The target was a SUI1 domain-containing protein from a Marinimicrobia bacterium.

Target sequence: MEEIPNREQNLRIHLDRKVGGKVLTVIRGYRGTSERLKELGKYLRSSCSTGGSVKNNEILIQGNFREKVRDLLQTKGYQAKLSGG

Starting antibody Fv, its heavy (H:) and light (L:) chains each numbered sequentially: VH: DVQLQESGPSLVKPSQTLSLTCSVTGDSIDKRSWSWIRKFPGNRLEYMGYVNEGGSTFYNPSLKSRISITRDTSKNQYYLDLNSVTTEDTATYYCANLGGSYWGQGTLVTVSA VL: DIVLTQSPATLSVTPGNSVSLSCRASQSILVVLHWYQQKSHESPRLLIKYAPLRHSGIPSRFSGSGSGTDFTLSINSVETEDFGMYFCQQILKKNHTFGGGTKLEIK

All structures and binding effects here were computed, and would need experiments to confirm them.

Step 1 was L:L30Q + L:Y50I. L:Leu30 lay against target Ser46 and Ser47, and L:Tyr50 against target Lys68, Asp71 and Leu72. For binding, the pair was predicted to be strongly detrimental. L:Gln30 hydrogen-bonded to both serines, but L:Ile50 did not reach Lys68, and L:Leu53 lost target Gln74. Losing the broad aromatic ring may have outweighed the new bonds, though neither change was tested alone.

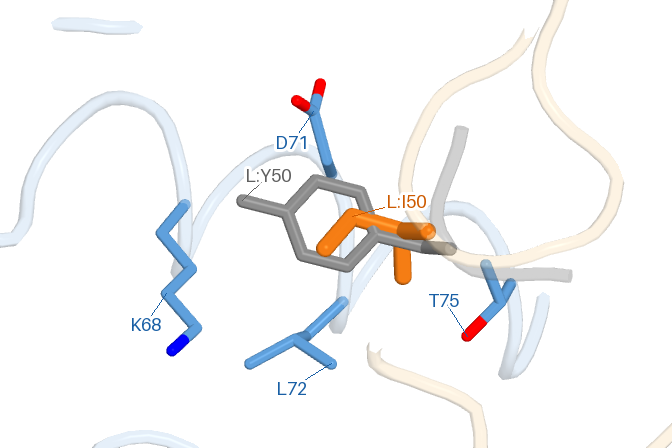
L:Y50I beside target Lys68, Asp71, Leu72 and Thr75, with the old side chain gray, the new one orange and target residues blue. These views use one predicted model apiece and draw its polar contacts as dashes; the description keeps to bonds found in a majority of the models.

Step 2, L:P52D, replaced a CDR-L2 proline that rested on target Thr75. Under this change, computed affinity moved sharply downward. The variant could not be placed reliably, so its contacts were unknown. A carboxylate probably suited this spot poorly, since it is costly to strip of water.

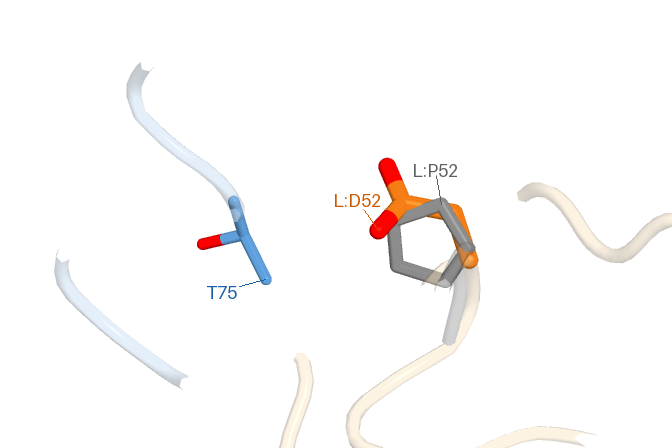
L:P52D near target Thr75, with the variant overlaid on the earlier pose.

Step 3, L:V32N, altered a CDR-L1 valine that touched target Ser47. In this variant, modelled recognition of the target was better. L:Asn32 hydrogen-bonded to the Ser47 backbone and to target Lys68, suggesting that a small amide satisfied polar groups that valine could not. This design became the current lead.

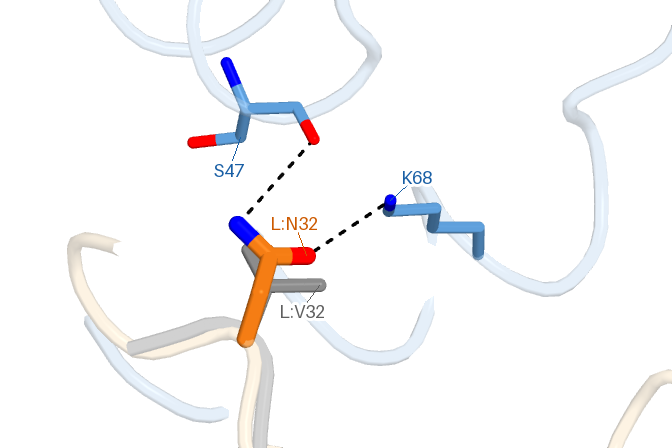
L:V32N with target Ser47 and Lys68.

Step 4, H:G54E, added a side chain to a CDR-H2 position with no lasting target contact. The change was predicted to be roughly neutral for binding and was not kept. H:Glu54 hydrogen-bonded to the backbone of target Val23, perhaps gaining only enough to repay its lost hydration.

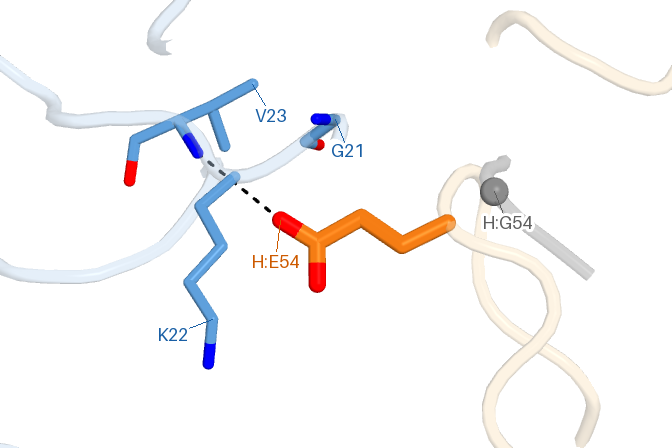
H:G54E with target Gly21, Lys22 and Val23.

Step 5, L:K49N, replaced a framework lysine that lay against target Asp71 and formed a salt bridge with it, close to the like-charged target Arg70. Predicted affinity fell steeply. No dependable pose emerged, but the salt bridge was probably worth more than any relief from repulsion.

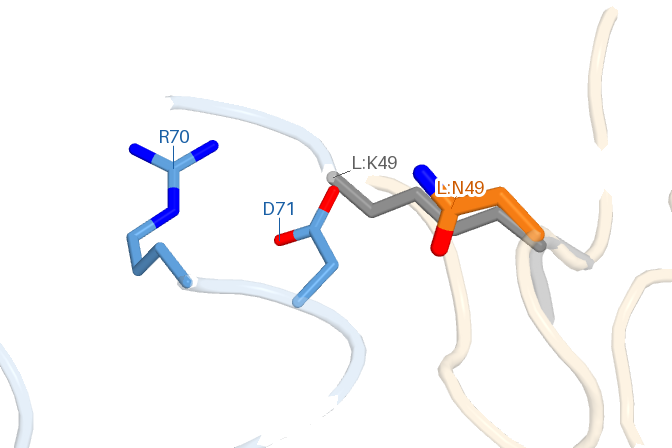
L:K49N near target Arg70 and Asp71, overlaid on the earlier pose.

Step 6, L:P52I, returned to the proline on target Thr75. In this variant, computed recognition was better. L:Ile52 touched the same threonine, so no new partner explained the gain. A branched hydrocarbon may have fitted its methyl group better than proline or the charged aspartate. The change joined L:V32N in the current lead.

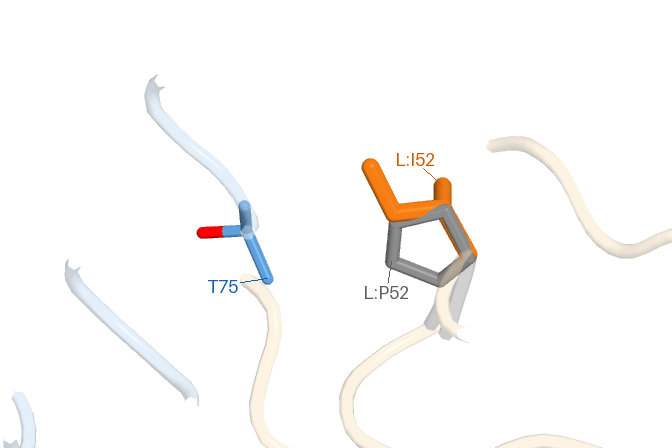
L:P52I with target Thr75.

Step 7, L:K49A, trimmed the lysine paired with target Asp71 to a methyl group. For binding, this was predicted to be detrimental. L:Ala49 made no lasting contact, again pointing to the value of the salt bridge. The contacts did not explain why alanine cost less than asparagine.

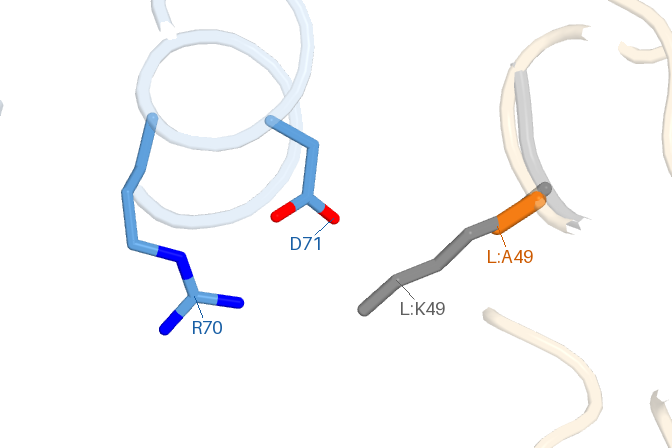
L:K49A with target Arg70 and Asp71.

Step 8 repeated L:K49N, removing the partner of target Asp71 with L:Ile52 now present. Modelled affinity moved far downward. Again the binder found no reliable placement, so the isoleucine apparently could not compensate for the missing charge.

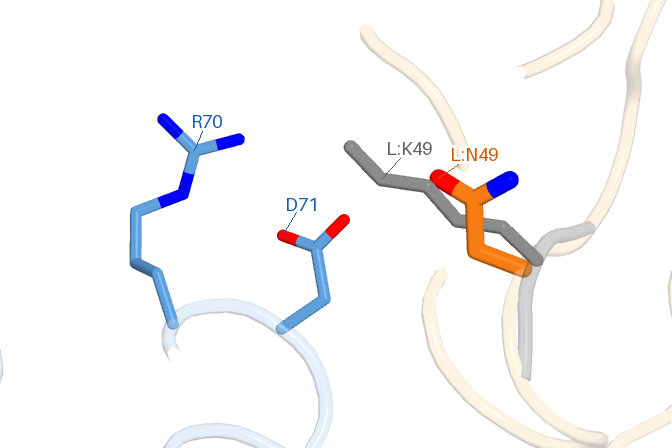
L:K49N overlaid on the earlier pose, beside target Arg70 and Asp71.

Step 9 was L:L30T + L:N32Y. L:Leu30 touched target Ser46 and Ser47, while L:Asn32 bonded to the Ser47 backbone and target Lys68. Predicted recognition was much poorer. The pose was too uncertain to read. Tyrosine may have crowded a site that accepted the smaller valine and asparagine, but the threonine could also have contributed.

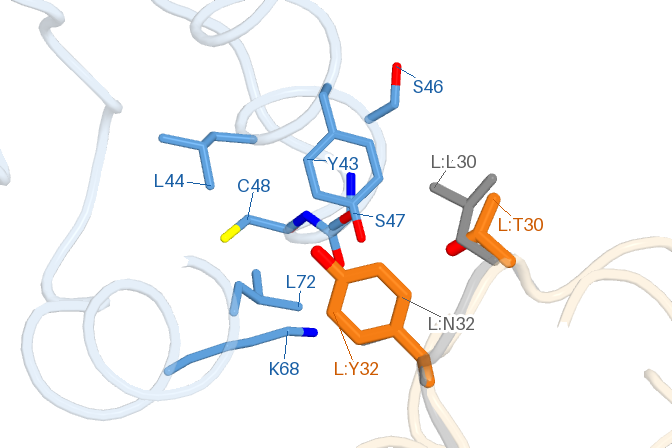
L:L30T + L:N32Y overlaid on the earlier pose, near target residues including Ser46, Ser47 and Lys68.

Step 10, H:G99Y + L:I91L, changed both CDR3 loops. H:Gly99 had no lasting contact, and L:Ile91 made a backbone hydrogen bond to target Lys68. For binding, the pair was computed to be beneficial. H:Tyr99 lay against Lys68 and L:Leu91 kept the backbone bond, while L:Lys49 lost its packing against target Asp71 but retained the salt bridge. An aromatic ring against lysine's hydrocarbon stem was a plausible gain, although the two changes were never separated. Both entered the current lead.

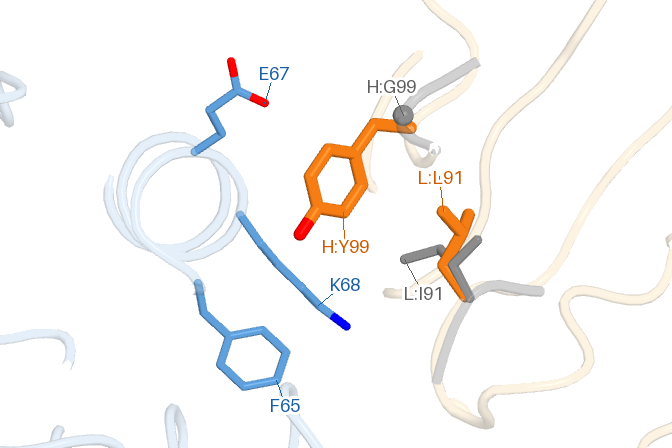
H:G99Y + L:I91L with target Phe65, Glu67 and Lys68.

Step 11, L:L30F + L:N32Y, replaced the leucine on target Ser46 and Ser47 and the asparagine linking target Ser47 and Lys68. Expected affinity dropped sharply. No trustworthy pose was found. The tyrosine shared with step 9 was a natural suspect, but both variants also lacked L:Leu30.

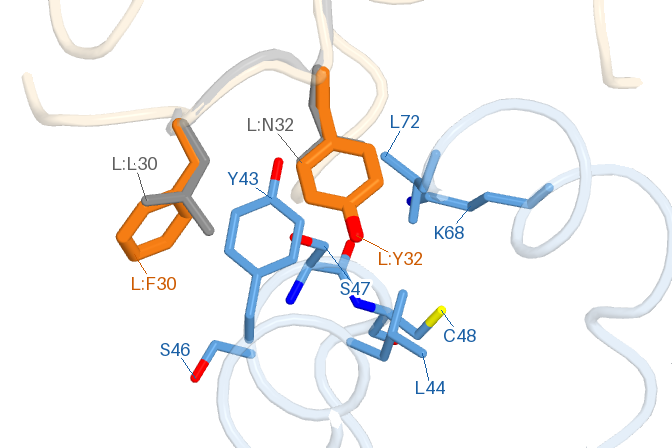
L:L30F + L:N32Y overlaid on the earlier pose, near target residues including Ser46, Ser47 and Lys68.

Step 12, L:Y50H, put a smaller ring where tyrosine covered target Lys68, Asp71 and Leu72. Modelled recognition was poorer. L:His50 kept the first two contacts but lost Leu72, and L:Asn32 lost its bond to the target Ser47 backbone. Like isoleucine, histidine seemed too small to span this helical surface.

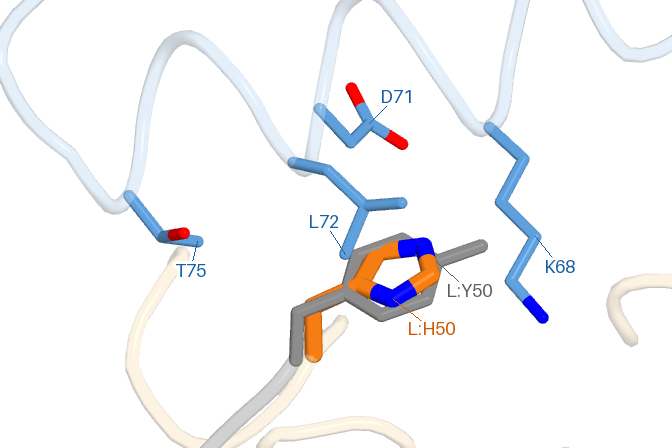
L:Y50H with target Lys68, Asp71, Leu72 and Thr75.

Step 13, L:L53V, shortened a CDR-L2 leucine lying across target Asp71, Gln74 and Thr75. The predicted effect on binding was detrimental. L:Val53 kept Gln74 and Thr75 but missed Asp71, suggesting that hydrophobic character was not enough without leucine's reach.

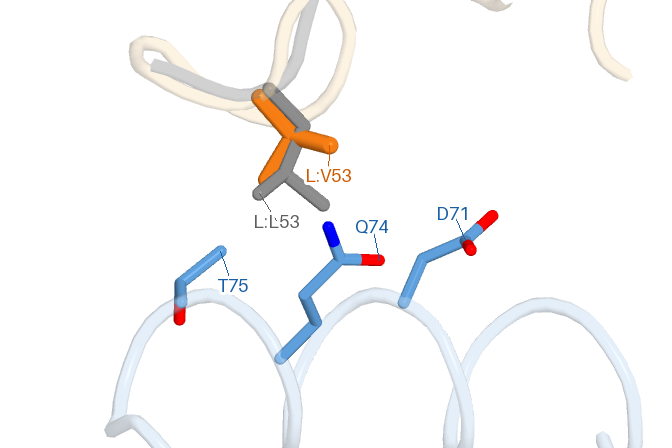
L:L53V with target Asp71, Gln74 and Thr75.

Step 14 was H:E53D + L:Y50N. H:Glu53 in CDR-H2 touched and hydrogen-bonded to target Asn64, and L:Tyr50 covered target Lys68, Asp71 and Leu72. Computed affinity moved far downward. H:Asp53 preserved both interactions, whereas L:Asn50 only grazed the helix. H:Tyr99 gained packing and a hydrogen bond with Asp71, L:Asn32 traded its bond to the target Ser47 backbone for packing, and L:Leu30 lost target Ser46. The missing ring was the likelier cause, though it was not isolated here.

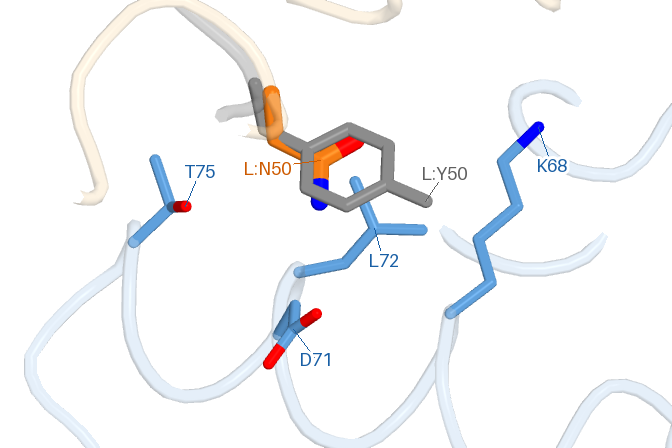
L:Y50N with target Lys68, Asp71, Leu72 and Thr75.

Step 15, H:E53G + L:L53S, replaced the glutamate on target Asn64 and the leucine on target Asp71, Gln74 and Thr75. Predicted recognition was much poorer. Neither new residue held a contact, the binder shifted, and L:Lys49 was no longer near target Arg70. Removing two supports probably loosened the interface, with the share of each unknown.

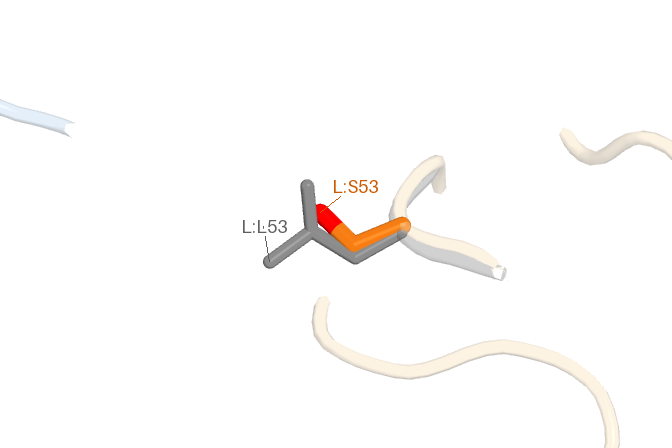
L:L53S with the old binder overlaid on the new pose and no target residue near enough to draw.

Step 16, H:R32K, exchanged a CDR-H1 arginine that formed a salt bridge with target Glu67. For binding, the change was predicted to be about neutral, and it was not kept. H:Lys32 made the same bridge, suggesting that either positive side chain could serve.

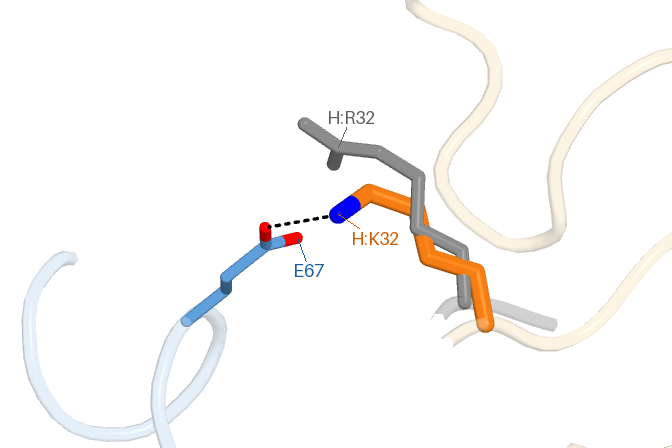
H:R32K with target Glu67.

The best design was the lead from step 10, carrying H:G99Y + L:V32N + L:P52I + L:I91L. It was predicted to bind far better than the start, with a confidently modelled interface.

Final sequence: VH: DVQLQESGPSLVKPSQTLSLTCSVTGDSIDKRSWSWIRKFPGNRLEYMGYVNEGGSTFYNPSLKSRISITRDTSKNQYYLDLNSVTTEDTATYYCANLYGSYWGQGTLVTVSA VL: DIVLTQSPATLSVTPGNSVSLSCRASQSILVNLHWYQQKSHESPRLLIKYAILRHSGIPSRFSGSGSGTDFTLSINSVETEDFGMYFCQQLLKKNHTFGGGTKLEIK

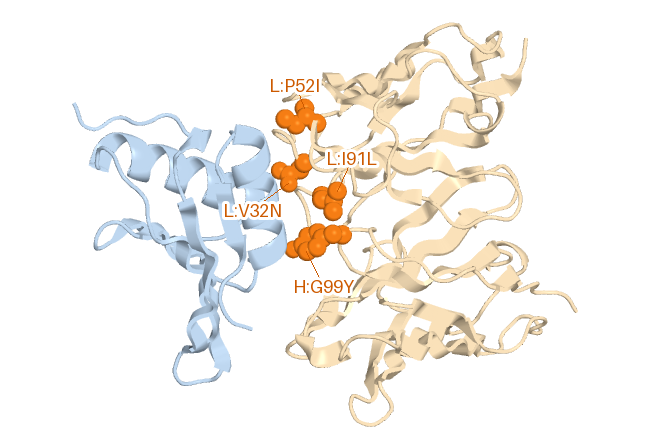
The whole final complex, with the target pale blue, the binder pale orange and side chains that differ from the start as orange spheres.

Overall, the predictions favored a binder that covered the target helix from Glu67 to Thr75. That meant a positive charge at L:Lys49 for target Asp71, a large aromatic ring at L:Tyr50, a branched hydrophobe at L:Ile52 for target Thr75, and the full reach of L:Leu53. They also favored a small amide at L:Asn32 linking target Ser47 and Lys68, and H:Tyr99 together with L:Leu91 around that lysine. Arginine or lysine served opposite target Glu67. H:Glu53 on target Asn64, and L:Leu30 and L:Leu92 around target Ser47, completed the interface, though none was tested alone.

The predictions disfavored removing the charge of L:Lys49, placing an acid against target Thr75, shrinking L:Tyr50 or L:Leu53, and replacing L:Leu30 while putting tyrosine in place of L:Asn32.